Fitting a nanobody to an EfeO-type cupredoxin-like domain

The surface that this nanobody covers is a patch of strands and loops where several glutamates lie beside nonpolar side chains. It belongs to the target, an EfeO-type cupredoxin-like domain-containing protein from Pseudomonadota.

Target sequence: MKRAWLMVLALGLASANVLAEELPVYRLELKDGKLNPARLQVAAGKKFKIELVNSGKTPVEFESTPLRKEKVLGPGADSFVVIQPLSPGEYKFFDEFHMATAQGVIVAK

Starting nanobody: QVQLQESGGGLVQAGGSLRLSCAASGSSIRYRAFGWYRQAPGKEREFVAGISSRGRTVYADSVKGRFTISRDNDTVYLQMNSLKPEDTAVYYCAALPQEGQRYGGPENYWGQGTQVTVSS

Structure prediction before any mutation:
């Protein structure tokens, strides 16, 4: 009875840890043609989330051809994208509403 | 170079509709993002609606559900429904830079604007 109880608690904690396993979260601010950061370093081989923040007065976009992602945000909006595990390398992204200044890269290592 | 000419503005009663057109000419127009902006007297120019080169749309909160941006090859449209007196402004079309223009050209190309007046 005591051993079975301890094993149930251990399995419960392990299950909770798996269900509560945090998705790595990175933040990208897009503000009227400024990217912060312009080079976003992420862990290779792990699924991750990028929180997108438009803190400006114009529309912005996170667009990446190699990642097949496009998300547009109106002024003052927040959003996110979830990205499947990446091989090590560089993955370009841009904001098409500010193409002259808003070009960045995700660096997976 | 890109040239833009807006049309379709005018006087309309509150609750009415107008359709603005923006005729674009120049190189690589089909591959540019476009936007509609507006400026009321004594106020800053503000964003209204945008459309990416791939057709994704985005709207200011004040016009969501009432305005629709769309495009064909060389024309961008703004359908404005359920117009309110606070929509009164000069409306400007903007063509946004493409990748090959980050140096040596203007950031945006602008039209001359078209007046929209919504009477109460």
């Amino acid at each position: 009875m005591k051993r079975a109880w301890l094993m149930v608690l251990a399995l419960g904690l392990a299950s909770a840890n798996v269900l509560a396993e945090e998705l790595p979260v990175y933040r990208l601010e897009l503000k009227d043609g400024k990217l912060n950061p312009a080079r976003l370093q992420v862990a290779a081989g792990k699924k991750f989330k990028i929180e997108l923040v438009n803190s400006g007065k114009t529309p912005v976009e996170f667009e990446s051809t190699p990642l097949r992602k496009e998300k547009v945000l109106g002024p003052g909006a927040d959003s996110f994208v979830v990205i499947q595990p990446l091989s090590p390398g560089e993955y370009k992204f841009f904001d098409e509403f500010h193409m002259a200044t808003a070009q960045g890269v995700i660096v997976a290592k | 170079q890109v040239q833009l000419q807006e049309s379709g503005g005018g006087l309309v009663q509150a609750g009415g509709s107008l359709r603005l057109s923006c005729a674009a000419s120049g190189s690589s127009i089909r591959y540019r993002a476009f936007g509609w902006y507006r400026q009321a007297p004594g106020k800053e120019r503000e964003f209204v609606a945008g459309i990416s080169s791939r057709g994704r749309t985005v709207y200011a909160d004040s016009v969501k559900g009432r305005f629709t941006i769309s495009r064909d090859n060389d024309t961008v449209y703004l359908q404005m429904n359920s117009l309110k007196p606070e929509d009164t402004a000069v409306y400007y079309c903007a063509a946004l830079p493409q990748e090959g223009q980050r140096y040596g050209g203007p950031e945006n190309y602008w039209g001359q604007g078209t007046q929209v007046t919504v009477s109460s």

Residues are numbered sequentially along each chain, not by an antibody scheme. All structures and effects on binding here are computed, so treat them as a prediction model's plausible guesses rather than measurements.

At the start, the binder's CDR2 loop meets target E63, E70, V72 and E96, while CDR1 and CDR3 lie against the target loop around F97. Each step alters the incumbent, meaning the best design so far, and is compared with it.

Q: In CDR2, binder G50 grazes target F97, and binder S52 hydrogen-bonds to target E70. What follows from changing G to V at position 50 and S to R at position 52?

A: The pair is strongly disfavored by the calculation, and the starting design stays. No reliable bound arrangement emerges. Crowding by the larger side chains is plausible, but the blame cannot be divided between them.

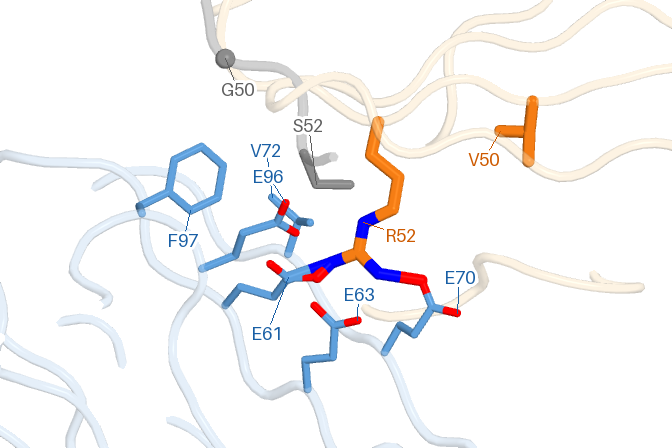
G to V at position 50 and S to R at position 52 near target E70, E96 and F97, with old side chains gray, new ones orange and target residues blue. Throughout, dashed lines are the polar contacts of just the one model drawn; some don't hold up in repeat predictions, and the text doesn't count them.

Q: What about G to Y at position 50 alone, where the glycine lightly touches target F97?

A: This is predicted to weaken binding greatly and is dropped. The model cannot place the binder with confidence. Glycine has only a hydrogen for a side chain, and there may be no room here for a ring.

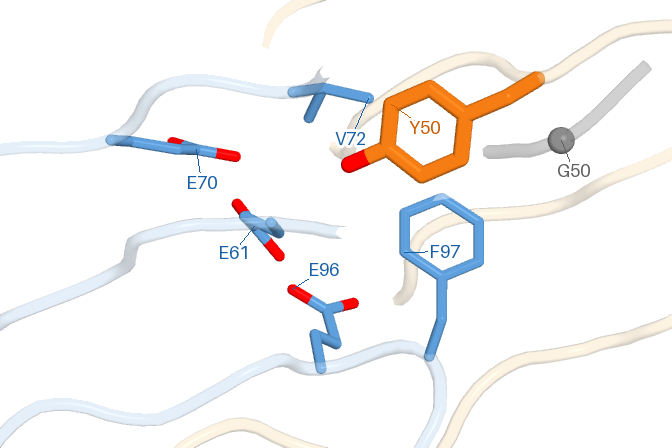
G to Y at position 50, with target E61, V72 and F97.

Q: Binder R54 forms a salt bridge with target E63 and rests against E70, while binder V58 lies on target P59 and V72. How do R to N at position 54 and V to F at position 58 fare together?

A: The predicted effect is strongly negative, so neither is kept. There is no dependable complex to inspect. Lost positive charge, added bulk or both could be responsible.

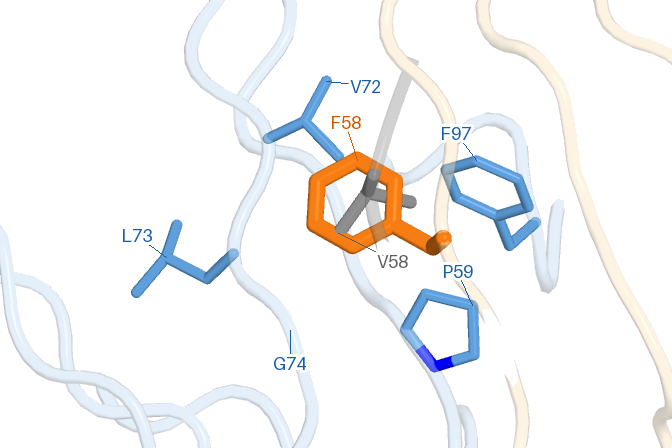
V to F at position 58, with target P59, V72, L73 and F97.

Q: Binder E107, in CDR3, has no lasting contact with the target. Does E to D at position 107 matter?

A: The calculation is essentially indifferent, and the incumbent stands. Aspartate keeps the charge and likewise finds no steady partner.

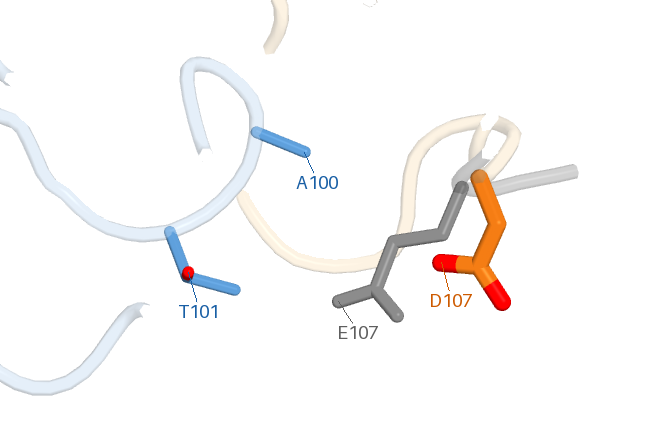
E to D at position 107, with target A100 and T101.

Q: Binder F34, in CDR1, only brushes target F97. What does F to M at position 34 do?

A: It is predicted to strengthen binding, and M34 is carried forward. Methionine makes equally faint contact with F97, so the contacts do not explain the gain.

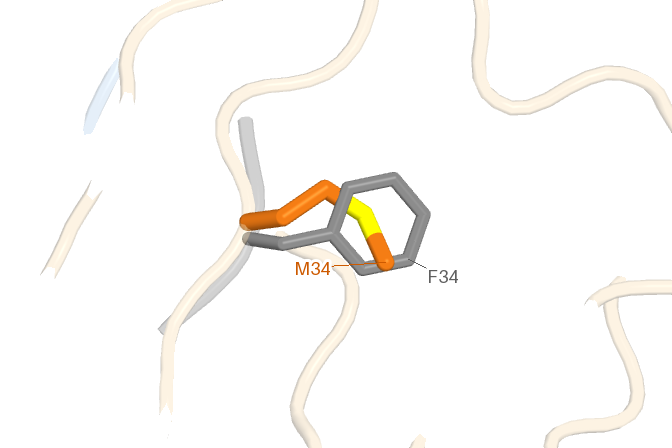
F to M at position 34, with no target residue close enough to draw.

Q: With M34 in place, binder G50 still grazes target F97. How does G to F at position 50 turn out?

A: It is disfavored by the calculation, and glycine stays. The ring presses on target P59 and F97, and the binder shifts. Binder Y37 gains a hydrogen bond to the backbone of target K57, and binder S52 trades target E70 for E96. Meanwhile, target E96 loses its packing with binder A33 and its backbone hydrogen bond with binder S53. Making room for the ring seems to cost more than the new contacts repay.

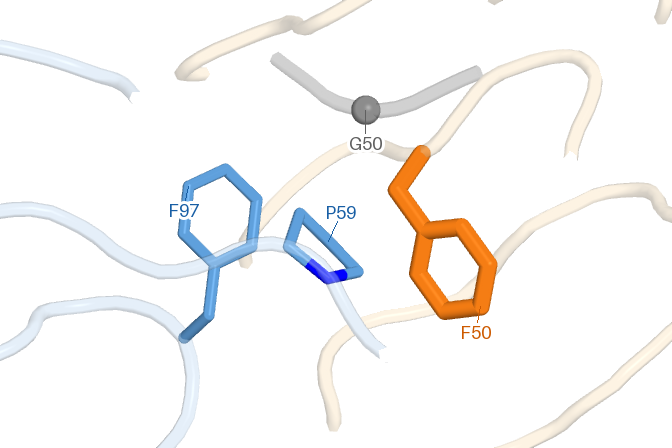
G to F at position 50, with target P59 and F97.

Q: In the incumbent, binder R54 forms salt bridges with target E63 and E70. What comes of R to Y at position 54?

A: The predicted effect is negative, so arginine remains. Tyrosine lies against E63, but the salt bridges are gone. These glutamates probably prefer a positively charged partner.

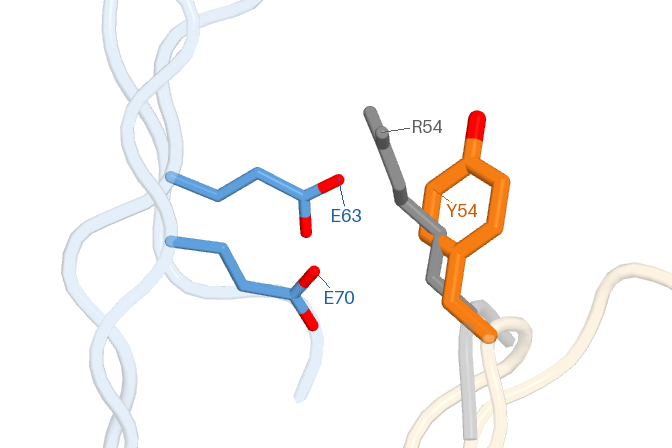
R to Y at position 54, with target E63 and E70.

Q: And R to K at position 54, starting from those same salt bridges?

A: Predicted binding is about level, and the incumbent keeps arginine. Lysine pairs with target E63. Set beside the tyrosine result, this suggests that the charge matters more than arginine's particular shape.

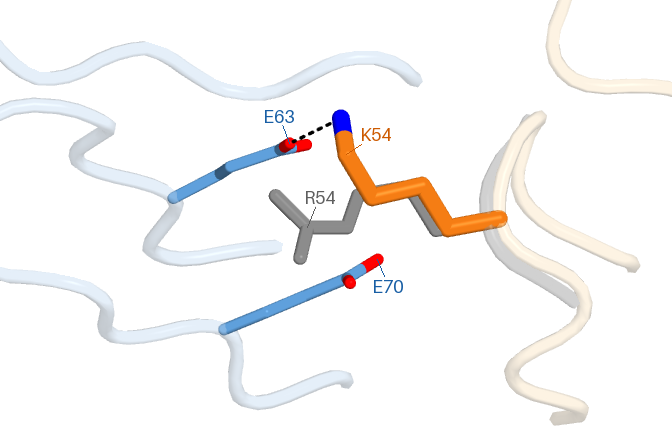
R to K at position 54, with target E63 and E70.

Q: Binder E99, in CDR3, rests on target M99. What is the effect of E to L at position 99?

A: The calculation sees little difference, and the change is not adopted. Leucine rests on the same methionine, where a more hydrophobic partner apparently adds little.

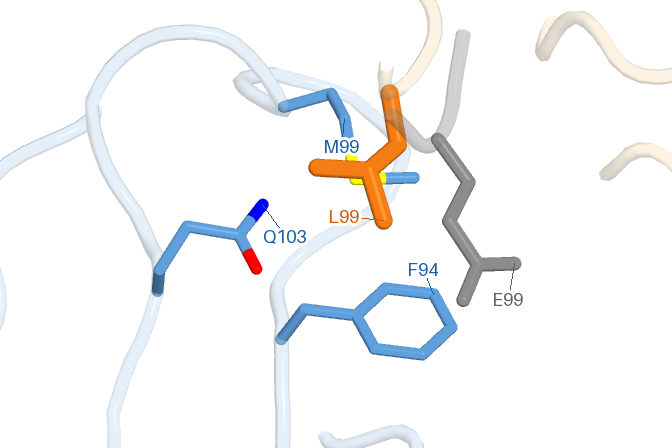
E to L at binder position 99, with target F94, M99 and Q103.

Q: Binder S52 hydrogen-bonds to target E70, and binder P106, in CDR3, has no steady partner on the target. What happens with S to T at position 52 and P to Y at position 106?

A: The pair is favored by the calculation, and both changes enter the incumbent. T52 keeps the bond to E70 and also packs against target F97, as binder V58 now does. Y106 lies on target A100 and hydrogen-bonds to Q103. Threonine adds a methyl group while retaining a hydroxyl, which may suit a spot between an acid and an aromatic ring. Still, neither change can be credited alone.

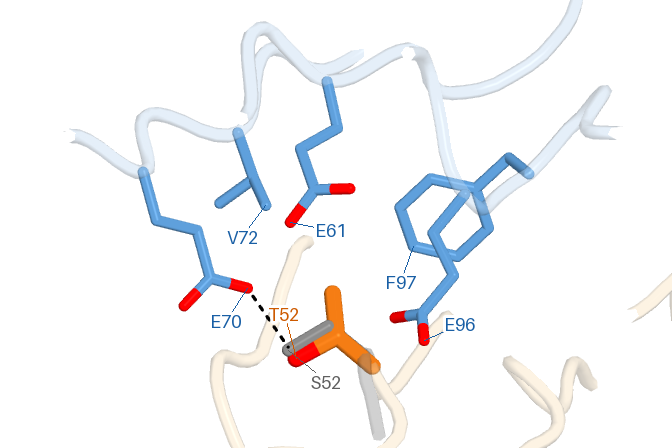
S to T at position 52, with target E70, E96 and F97.

Q: Binder S53 holds target E96 through both backbone and side-chain hydrogen bonds. How does S to Q at position 53 fare?

A: It is predicted to weaken binding and is set aside. The backbone bond survives and binder T52 gains packing with E96, but the side-chain bond disappears. Glutamine is probably too long to put its polar group where the serine hydroxyl sits.

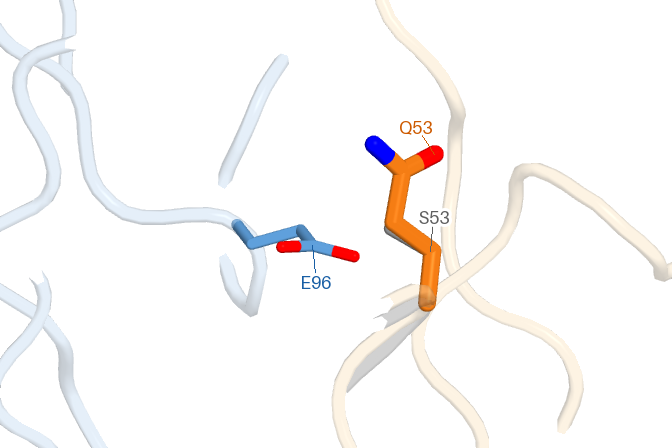
S to Q at position 53, with target E96.

Q: Binder L96, in CDR3, sits against target F97. What follows from L to V at position 96?

A: The predicted effect is strongly positive, and V96 joins the incumbent. Valine contacts target H98 as well as F97, and binder Y106 now reaches target T101. The shorter side chain may let CDR3 settle more snugly against this target loop.

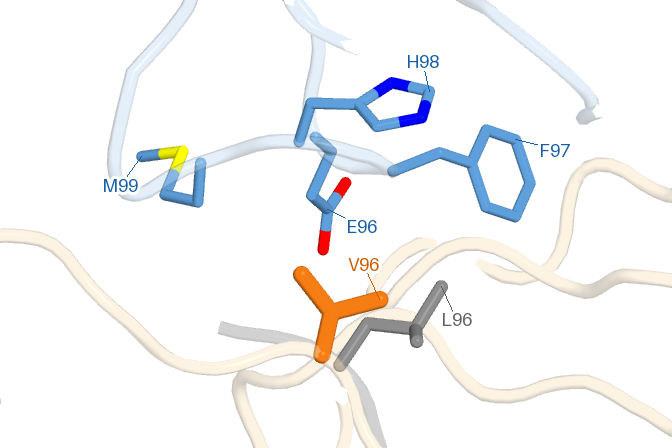
L to V at binder position 96, with target F97 and H98.

Q: Binder Q98 and E99 now only skim target M99 and A100, with E99 also brushing Q103. What do Q to V at position 98 and E to T at position 99 bring?

A: The prediction hardly moves, and neither is retained. V98 skims the same residues as the glutamine, and T99 just grazes A100. Both positions seem peripheral.

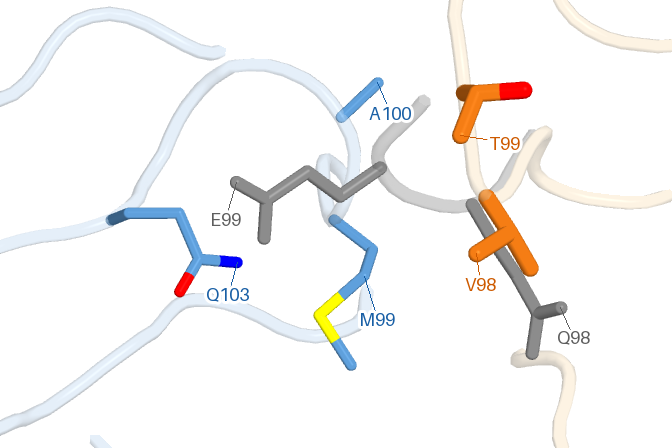
Q to V at position 98 and E to T at position 99, with target M99, A100 and Q103.

Q: Binder P97, like E99, makes only glancing contact with target M99 and A100. What about P to A at position 97 with E to S at position 99?

A: The predicted effect is roughly neutral, leaving the incumbent in place. Neither new residue touches the target steadily, and binder Y106 loses its packing on target T101. These contacts appear dispensable.

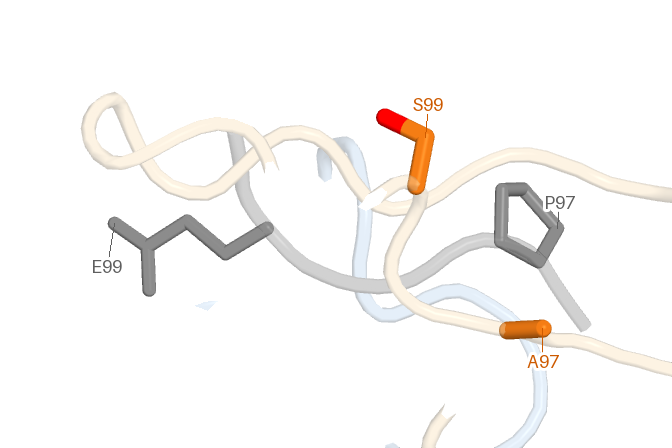
P to A at position 97 and E to S at position 99, with the old binder laid onto the new pose and no target residue near enough to draw.

Q: Binder Y106 lies against target A100 and T101. What does Y to T at position 106 do?

A: Computed binding stays much the same, and tyrosine is retained. Threonine keeps the contact with T101 only, so the aromatic ring seems unnecessary in this setting.

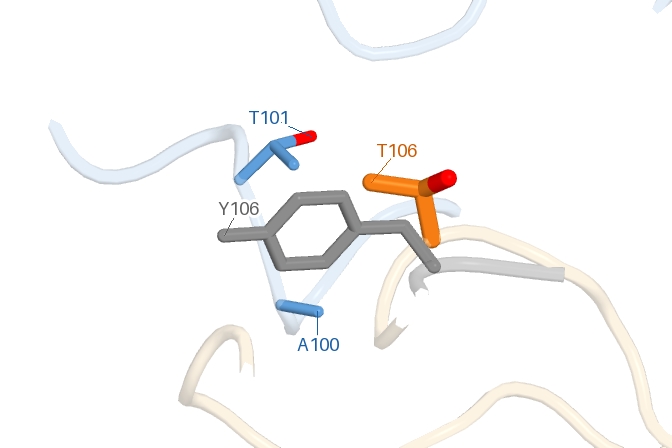
Y to T at position 106, with target A100 and T101.

Q: Binder V58 nestles against target V72, L73 and F97. How does V to L at position 58 turn out?

A: It is disfavored by the calculation, and valine stays. Leucine keeps those contacts and adds target P59, but binder R56 loses its packing on target E70. The extra bulk may nudge the rest of CDR2 out of position.

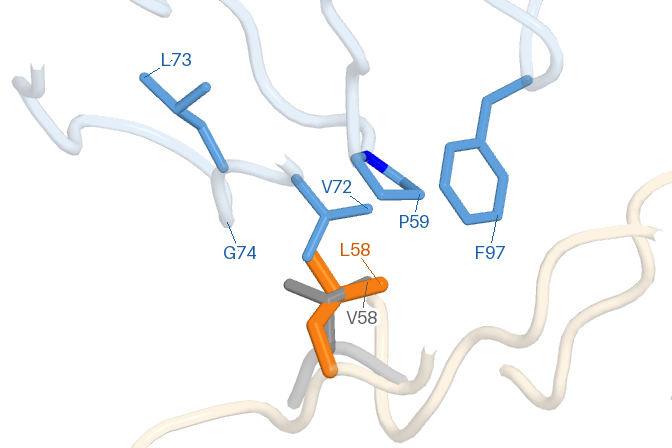
V to L at position 58, with target P59, V72, L73 and F97.

The best design overall carries F to M at position 34, S to T at position 52, L to V at position 96 and P to Y at position 106. It is predicted to bind far better than the start, and its interface is modelled with confidence.

Final nanobody: QVQLQESGGGLVQAGGSLRLSCAASGSSIRYRAMGWYRQAPGKEREFVAGITSRGRTVYADSVKGRFTISRDNDTVYLQMNSLKPEDTAVYYCAAVPQEGQRYGGYENYWGQGTQVTVSS

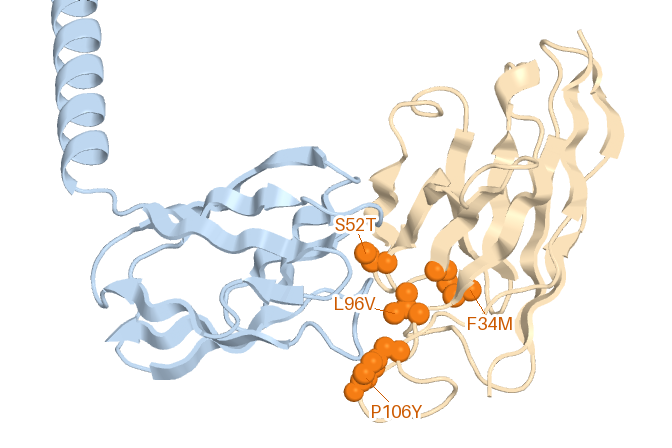
The whole final complex, with the target pale blue, the binder pale orange and the side chains that differ from the start as orange spheres.

The predictions favor a binder that surrounds target F97 with compact side chains: A33, T52, V58 and V96, with glycine left at position 50. For the target's acidic residues, they favor serine at binder position 53 facing E96, a small hydroxyl-bearing residue at 52 facing E70, and arginine or lysine at 54 near E63 and E70. Methionine is preferred to phenylalanine at 34, for reasons the contacts leave open.

The modelled interface also includes binder R56 on target E70, framework E44 paired with target K57, and framework F47 on target P59 and P75, though no step tests these. Binder positions 97, 98, 99, 106 and 107 tolerate the substitutions tried. What the predictions advise against is bulk at 50, a side chain larger than valine at 58, a longer one at 53, and loss of the positive charge at 54.